# An antibody Fv against a CobW domain, side chain by side chain

The starting design is an antibody Fv that lies across the strands and neighboring loops of the CobW C-terminal domain of human zinc-regulated GTPase metalloprotein activator 1B.

Target sequence: IVTITFEVPGNAKEEHLNMFIQNLLWEKNVRNKDNHCMEVIRLKGLVSIKDKSQQVIVQGVHELYDLEETPVSWKDDTERTNRLVLLGRNLDKDILKQLFIATV

Starting design: VH: EVQLVQSGAEVKKPGASVKVSCKASGYIFELFEIHWVRQAPGQGLEWIGGIDLEDGETYYRRKFQGRVTMTADTSTSTVYMELSSLRSEDTAVYYCARIFRNIATDLKLSFYWGQGTLVTVSS VL: DVQVTQSPSSLSASVGDRVTITCRSSQSLLNSFGNNGLSWYLHKPGKAPQLLIYDVSNRVSGVPDRFSGSGSGTDFTLTISSLQPEDFATYYCLQVLDPLLTFGQGTKVEIK

Computed backbone of the complex, before any changes:
Amino acid sequence: IVTITFEVPGNAKEEHLNMFIQNLLWEKNVRNKDNHCMEVIRLKGLVSIKDKSQQVIVQGVHELYDLEETPVSWKDDTERTNRLVLLGRNLDKDILKQLFIATV
Amino acid sequence: EVQLVQSGAEVKKPGASVKVSCKASGYIFELFEIHWVRQAPGQGLEWIGGIDLEDGETYYRRKFQGRVTMTADTSTSTVYMELSSLRSEDTAVYYCARIFRNIATDLKLSFYWGQGTLVTVSS
Amino acid sequence: DVQVTQSPSSLSASVGDRVTITCRSSQSLLNSFGNNGLSWYLHKPGKAPQLLIYDVSNRVSGVPDRFSGSGSGTDFTLTISSLQPEDFATYYCLQVLDPLLTFGQGTKVEIK
């Protein structure tokens, strides 16, 4: 079991973000370099969704997840940065980061 | 919709215990902390303690250490705060609140609160 | 334990007045992420507390811009630039240094 953390600047597209999470948690079709399925036990995220001024939290445990818009605004004069923390087995940080970048 | 619904008002005698419940809905219960705050008549807000539902760790203000116990039932998404050896100064409205911990700043924020539970301690 | 002390404990003001409330911490509230763990809450009788400002100066969405916060380290200020009728309430600072939280004593803002 490992914990990985990464940051990606930009604004995620909500449909693509949902697809990314569902591929990880529901379809279980995301594999590491050894072709082992990445098993995500817990997912935490603070994300910027395109066209939303509010910070959105991503929370997941096993096959359950939620996107919650918070009353915390992104500051207009700073670059928005998404941060994800994943706990699980067979996790590959570089692959997961690139898959998340594809949502931006 | 995030909701925290507390149990109803209680009247207790000095020396008794009270157990107030806080039922959570609209989010994944075990991923957050629930904290308790009270306000006695004519007094300010007072933080009592909290429970981190990810690992079950509890945090109690020193004043309440030994008299307060916070527990959770994940099957019903409910947190309990039990306060023992009640005194008249424990008469207060008790609030539960969900704590959001921002992973980018490590700050704890609370946007969602229960409706409050009046506990009256009188002989 | 981190102590926070508010001043004044109460004040009387008129609509349109500028109001300043101070909060002093017994130790620095700067966390390892470079953020100050100081928030401001509003509380009215019969209602749950409402978060107004976090990290010293950041307004929660929907909080009017007449509310502003400033300070760093141990000294913090909440300012209401032009008091409105709905602003008569009790204001609290809260330190959020994990794991112990501490409210200030509160400042009651009354209409005069």
């Amino acid at each position: 079991i490992v914990t990985i953390t990464f940051e990606v600047p930009g604004n995620a597209k909500e449909e693509h973000l949902n697809m990314f999470i569902q591929n990880l948690l529901w379809e279980k079709n995301v594999r590491n370099k050894d072709n082992h399925c990445m098993e995500v036990i817990r997912l935490k995220g603070l994300v910027s969704i395109k066209d939303k001024s509010q910070q959105v939290i991503v929370q997941g445990v096993h096959e359950l997840y939620d996107l919650e818009e918070t009353p915390v605004s992104w500051k207009d004069d700073t670059e928005r940065t998404n941060r994800l923390v994943l706990l699980g087995r067979n996790l590959d940080k570089d692959i997961l980061k690139q898959l998340f970048i594809a949502t931006v | 919709e995030v909701q925290l619904v507390q149990s109803g008002a209680e009247v207790k005698k000095p020396g008794a215990s009270v157990k107030v419940s806080c039922k959570a809905s609209g989010y994944i219960f075990e991923l957050f902390e629930i904290h308790w705050v009270r306000q006695a008549p004519g007094q300010g807000l007072e933080w009592i303690g909290g429970i981190d539902l990810e690992d079950g760790e509890t945090y109690y203000r020193r004043k309440f250490q030994g008299r307060v116990t916070m527990t959770a039932d994940t099957s019903t998404s409910t947190v309990y705060m039990e306060l023992s050896s009640l005194r008249s100064e424990d008469t207060a409205v008790y609030y539960c609140a969900r704590i959001f911990r921002n992973i980018a700043t490590d700050l704890k924020l609370s946007f969602y609160w229960g409706q409050g539970t009046l506990v009256t301690v009188s002989s | 334990d981190v102590q926070v002390t508010q001043s004044p404990s109460s004040l009387s003001a008129s609509v349109g007045d500028r109001v300043t409330i101070t909060c002093r911490s017994s130790q620095s509230l700067l966390n390892s992420f470079g953020n100050n763990g100081l928030s401001w809450y509003l509380h009215k009788p019969g209602k749950a507390p409402q978060l107004l400002i976090y990290d010293v100066s950041n307004r929660v969405s929907g909080v009017p811009d007449r509310f502003s916060g400033s300070g760093s380290g141990t000294d913090f200020t909440l300012t209401i630039s032009s008091l409105q009728p709905e602003d008569f309430a009790t204001y609290y600072c809260l330190q959020v240094l994990d794991p112990l939280l501490t409210f200030g004593q509160g400042t009651k803002v009354e209409i005069k």

All structures and binding outcomes here are computational estimates, and none has been measured. Numbering runs sequentially along each chain.

In CDR-H1, VH Ile28, Leu31 and Phe32 cover target strand residues between Ile57 and Asp66. VH Glu54 forms salt bridges with target Arg42 and Lys44, and VH Arg98 forms one with target Glu68. CDR-H3 sets VH Phe100 against target Ile57, and VH Ile103 against target Lys44, Gly45 and Arg83. VH Phe111 and the region around CDR-L2 meet the target loop that carries Pro71 and Val72. This design is the first baseline, and each mutant is built on, and compared with, the baseline of the moment.

## CDR-H1 and the edges of the site

The combination VH p.Leu31Phe + VH p.Phe111Tyr + VL p.Asn58Glu is computed to be about neutral. VH Phe31 keeps leucine's contacts with target Gln59 and Gly60 and adds Val61, Tyr65 and Asp66, while VL Glu58 turns a hydrogen bond with target Lys75 into a salt bridge. Losses may offset these gains: VH Tyr111 leaves target Val72, VH Ile28 leaves target Leu64 and Tyr65, and VL Ser61 drops its hydrogen bond to target Gln54. The baseline stays.

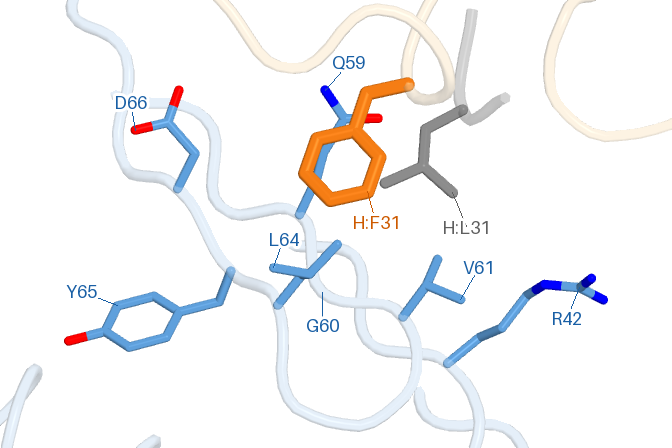
VH p.Leu31Phe near target Gln59, Gly60, Val61 and Tyr65, with the old side chain gray, the new one orange and target residues blue. Only one of the repeated predictions is pictured each time, with dashes for its possible hydrogen bonds; a bond that most other predictions lack is treated as absent in the text.

With VH p.Ile28Val + VH p.Asn102Trp + VL p.Val60Ile, the result is computed to be strongly unfavorable. In the baseline, VH Ile28 rests on target Leu64, Tyr65 and Asp66, VH Asn102 grazes target Leu46 and Gln55, and VL Val60 meets target Pro71. The mutant cannot be placed reliably, so its contacts offer no explanation. Tryptophan is the biggest change in size and may not fit, but any of the three could be responsible. None is kept.

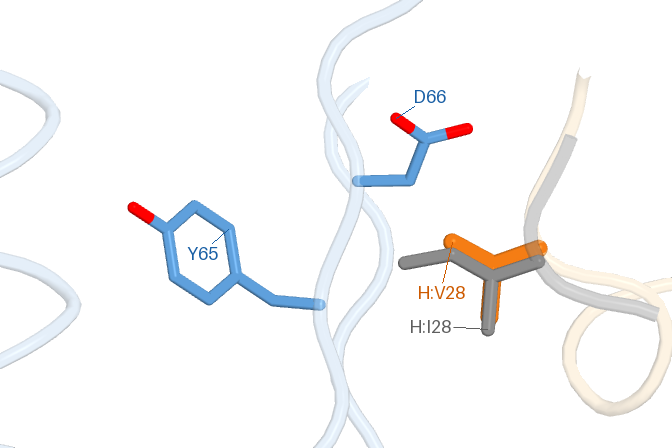
VH p.Ile28Val beside target Tyr65 and Asp66, with the old binder laid onto the new pose.

VH p.Leu31Phe + VH p.Ala104Leu + VL p.Ser61Tyr is computed to be favorable and becomes the baseline. Where VH Ala104 only brushes target Leu46 and Arg83, leucine settles against both and reaches Trp74 and Thr81, plausibly filling space that a methyl group leaves empty. VH Phe31 adds target Lys44 and Val61. VL Tyr61 trades serine's hydrogen bonds to target Gln54 and Ser73 for packing against Gln54, keeping the backbone hydrogen bond to target Pro71. More buried nonpolar surface is a reasonable explanation, though the credit belongs to the set.

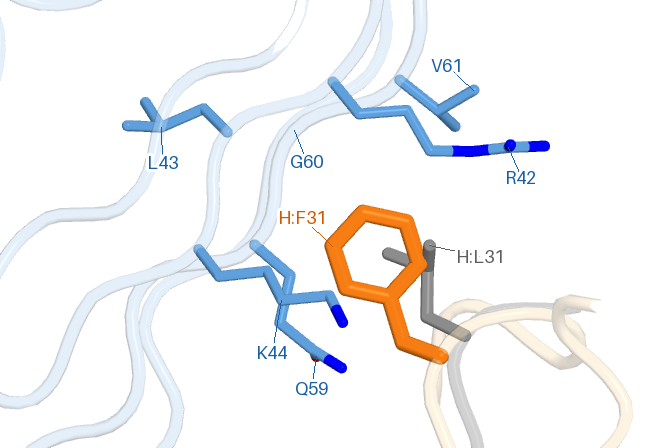
VH p.Leu31Phe among target Lys44, Gln59, Gly60 and Val61.

## CDR-H3 on the strands

The mutant VH p.Phe31Ser + VH p.Ile103Trp + VL p.Tyr54Trp is computed to be unfavorable and is set aside. VH Ser31 retains only target Gln59 from the patch the ring covers. VH Trp103 shifts its packing from target Leu46 and Arg83 toward Lys44 and Ile57, and VH Asn102 loses the hydrogen bond it makes to target Gln55 in the baseline. VL Trp54 stays on target Val72. Both the thinner CDR-H1 contact and the altered CDR-H3 fit could contribute.

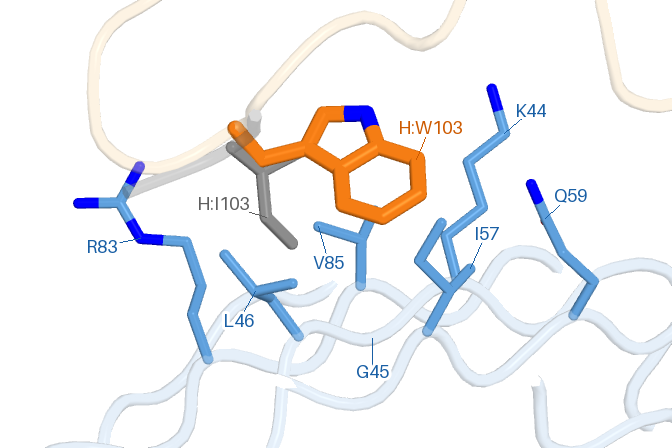
VH p.Ile103Trp with target Lys44, Gly45, Leu46, Ile57 and Arg83.

On its own, VH p.Asn102Thr is computed to be strongly unfavorable. The baseline asparagine hydrogen-bonds to target Gln55, whereas the threonine mutant has no trustworthy docked arrangement. Threonine is shorter and branches next to the backbone, so it may miss that partner or reshape the loop. Asparagine stays.

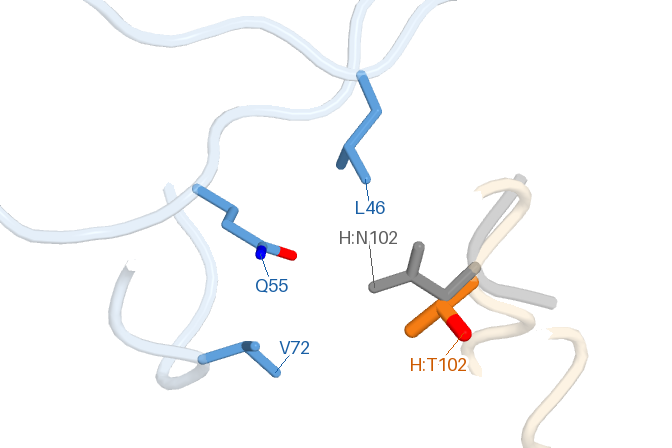
VH p.Asn102Thr near target Leu46, Gln55 and Val72.

Another single substitution, VH p.Phe100Ile, is computed to be unfavorable. Both side chains touch target Ile57, so the local contacts do not explain the difference, although a flat ring may cover that residue better. Farther away, VH Ile28 cedes target Leu64 and Tyr65 to VH Phe31, which loses target Lys44. The baseline keeps phenylalanine.

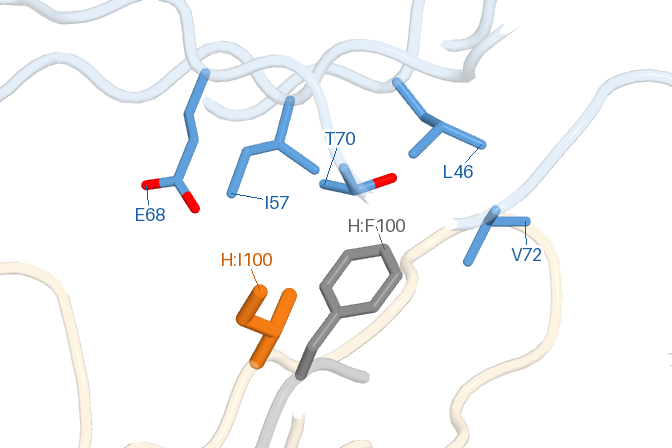
VH p.Phe100Ile with target Leu46, Ile57 and Glu68.

## Around the target's Pro71 loop

Together, VH p.Arg98Tyr + VL p.Tyr54Asn + VL p.Tyr61Leu are computed to be strongly unfavorable, and none carries forward. The salt bridge from VH Arg98 to target Glu68 disappears, and the uncharged tyrosine finds no lasting partner. The smaller VL Asn54 hardly reaches target Val72, while VL Leu61 preserves its predecessor's contacts. CDR-H1 contacts also rearrange. The lost charge pair and lost cover over target Val72 are the likeliest causes, but neither is tested alone.

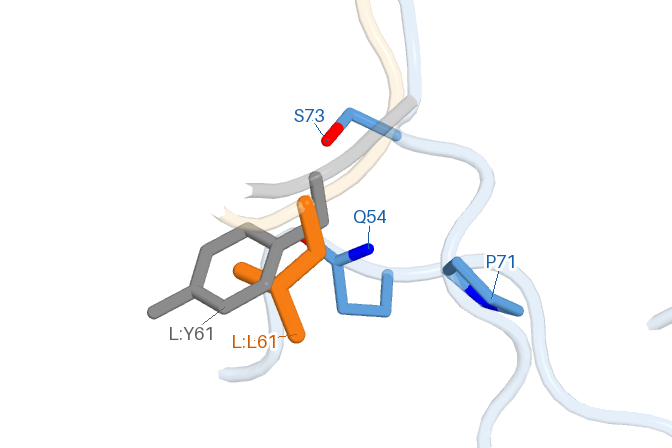
VL p.Tyr61Leu beside target Gln54, Pro71 and Ser73.

The reversion VL p.Tyr61Ser is computed to make little difference. Serine gives up the packing against target Gln54 but keeps both the contact and the backbone hydrogen bond with target Pro71, and VL Asn58 gains a hydrogen bond to target Lys75. The ring seems dispensable here, as might be expected where the main chain does much of the work. The baseline retains tyrosine.

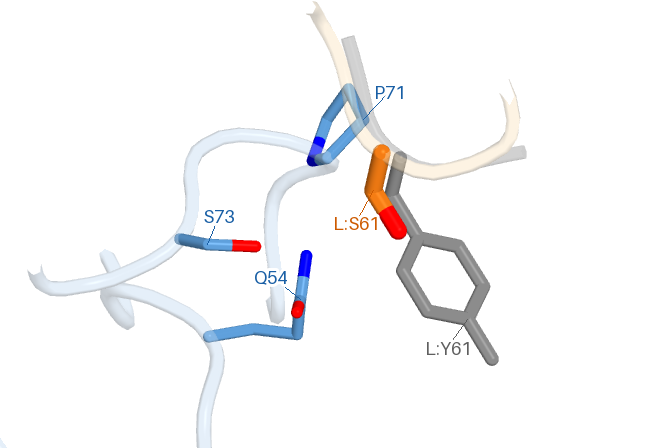
VL p.Tyr61Ser with target Gln54, Pro71 and Ser73.

VH p.Phe111Tyr is computed to be slightly favorable and enters the baseline. The ring stays on target Pro71 and exchanges Val72 for Thr70, while the residue gains a hydrogen bond to target Glu68. A hydroxyl suits a carboxylate, but the lost nonpolar contact may keep the benefit small.

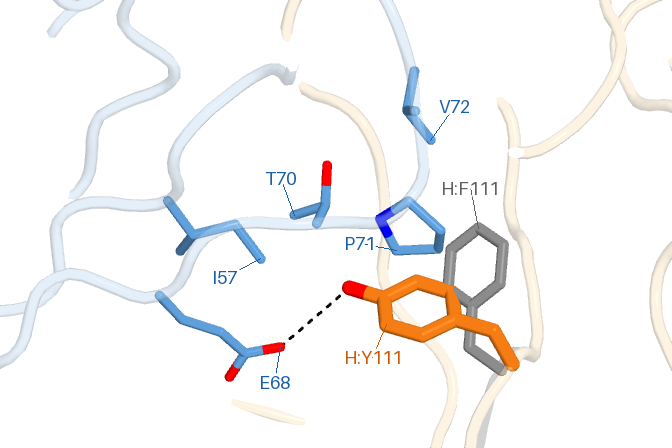
VH p.Phe111Tyr among target Glu68, Thr70, Pro71 and Val72.

## CDR-H3 alongside CDR-L2

The set VH p.Ile103Leu + VH p.Tyr111Phe + VL p.Tyr54Phe is computed to be favorable, and all three substitutions carry forward. VH Leu103 keeps target Gly45 and Leu46 and adds Lys44 and Val85, giving up the packing and backbone hydrogen bond with target Arg83. Leucine branches farther from the backbone than isoleucine, which may suit this surface. VH Phe111 loses the bond to target Glu68 and returns to target Val72, which VL Phe54 also touches, as tyrosine does. The individual shares of the gain are unknown.

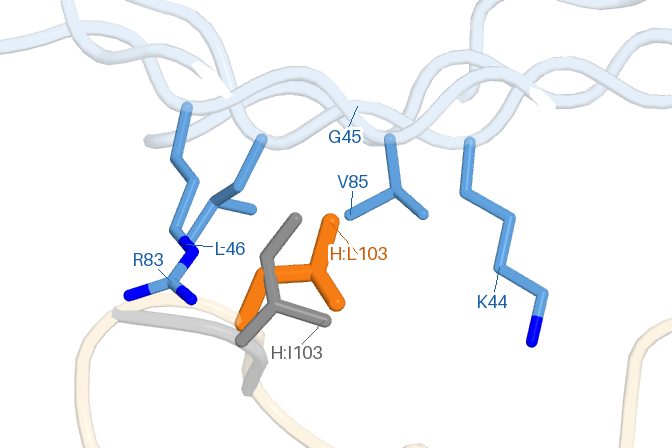
VH p.Ile103Leu with target Lys44, Gly45, Leu46, Arg83 and Val85.

For VH p.Lys108Asn + VH p.Phe111Tyr + VL p.Tyr61Ser, the effect is computed to be strongly unfavorable. VH Tyr111 loses target Val72 without bonding to Glu68, and CDR-H1 sheds contacts with target Lys44, Gln59 and Leu64. New hydrogen bonds, including those from VL Ser61 to target Gln54 and Ser73, do not compensate. Neither residue at VH 108 engages the target consistently, so any effect there is probably indirect. The contacts only partly explain so large a drop, and the baseline stands.

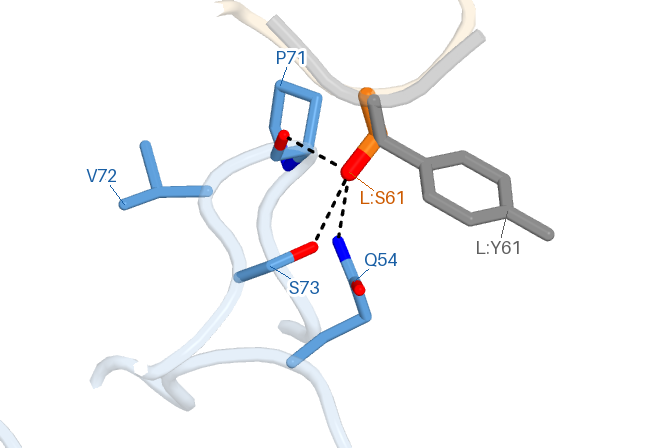
VL p.Tyr61Ser near target Gln54, Pro71, Val72 and Ser73.

VL p.Val56Ala is computed to be essentially neutral and is not adopted. Neither valine nor alanine stays in touch with the target, which fits the lack of effect from trimming this side chain.

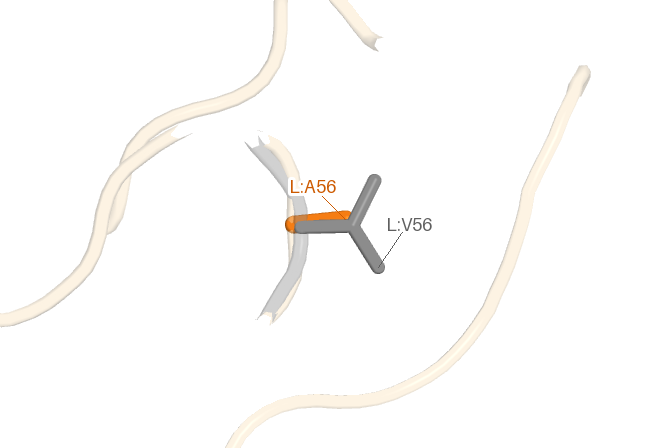
VL p.Val56Ala, with no target residue close enough to draw.

Applied alone to the current baseline, VH p.Phe111Tyr is computed to be unfavorable. Tyrosine again bonds to target Glu68 and leaves Val72, but this time gains no contact with Thr70. The substitution that helps slightly alongside VH Ile103 and VL Tyr54 hurts alongside VH Leu103 and VL Phe54, suggesting that its value depends on how the surrounding residues sit. Phenylalanine stays.

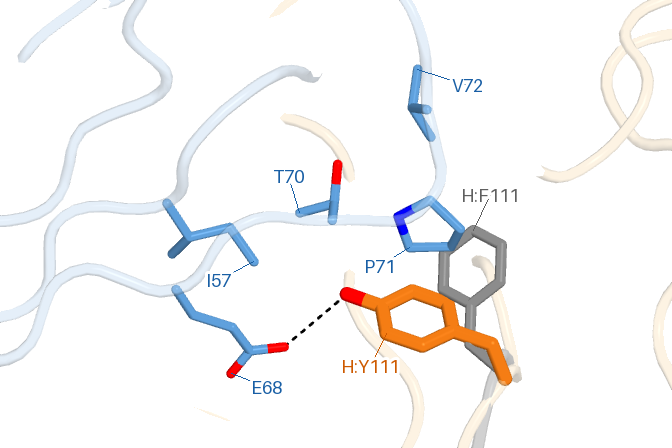
VH p.Phe111Tyr with target Ile57, Glu68, Thr70, Pro71 and Val72.

## CDR-H1 and the VL flank

VH p.Phe31Gln + VH p.Phe32His + VL p.Val60Asn is computed to be strongly unfavorable, leaving the baseline unchanged. VH Gln31 hydrogen-bonds to the backbone of target Gly60 but loses Arg42 and Lys44. VH His32 bonds to target Gln59 but loses Ile57. VL Asn60 only skims target Pro71, and VL Tyr61 comes away from target Gln54 and Pro71. Polar groups must shed water to enter an interface, and these new bonds probably cannot repay both that cost and the lost packing.

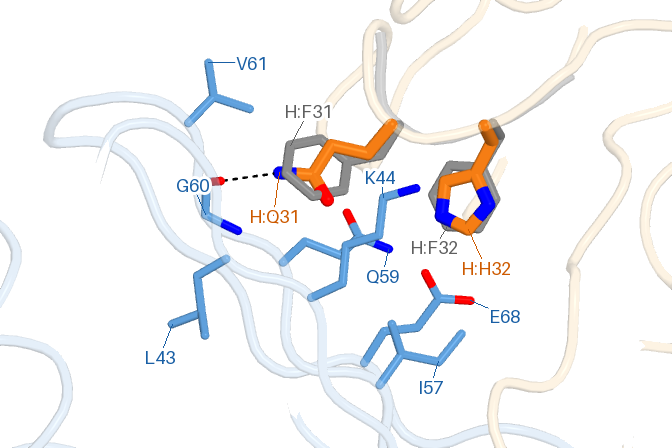
VH p.Phe31Gln + VH p.Phe32His near target Lys44, Ile57, Gln59, Gly60 and Val61.

## The whole interface

The best design in the series carries VH p.Leu31Phe + VH p.Ile103Leu + VH p.Ala104Leu + VL p.Tyr54Phe + VL p.Ser61Tyr. It is computed to be far more favorable than the start, and its interface is predicted with confidence.

Final design: VH: EVQLVQSGAEVKKPGASVKVSCKASGYIFEFFEIHWVRQAPGQGLEWIGGIDLEDGETYYRRKFQGRVTMTADTSTSTVYMELSSLRSEDTAVYYCARIFRNLLTDLKLSFYWGQGTLVTVSS VL: DVQVTQSPSSLSASVGDRVTITCRSSQSLLNSFGNNGLSWYLHKPGKAPQLLIFDVSNRVYGVPDRFSGSGSGTDFTLTISSLQPEDFATYYCLQVLDPLLTFGQGTKVEIK

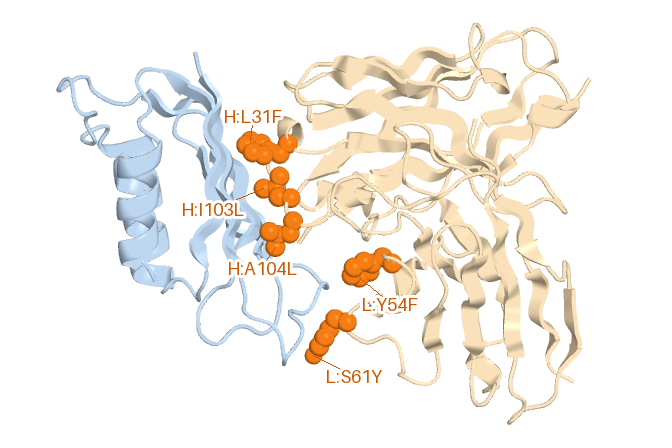
The whole final complex, with the target pale blue, the binder pale orange and side chains that differ from the start as orange spheres.

Across the target's strands, the predictions favor broad nonpolar cover: phenylalanines at VH 31, 32 and 100, and leucines at VH 103 and 104 around target Leu46. They also favor keeping particular polar pairs, namely VH Asn102 with target Gln55 and VH Arg98 with target Glu68. Single substitutions support VH Phe100 and Asn102, while the other preferences rest on combined changes. VH Glu54 pairs with target Lys44 but is never varied.

At target Pro71 and Val72, the favored arrangement is phenylalanine at VH 111 and VL 54, valine at VL 60, and a backbone hydrogen bond from VL 61, where the side chain seems to matter less. Tyrosine at VH 111 can help or hurt depending on the background. The predictions argue against disturbing VH Asn102, removing the ring at VH 100, or exchanging several nonpolar contact residues for polar ones, even when new hydrogen bonds appear.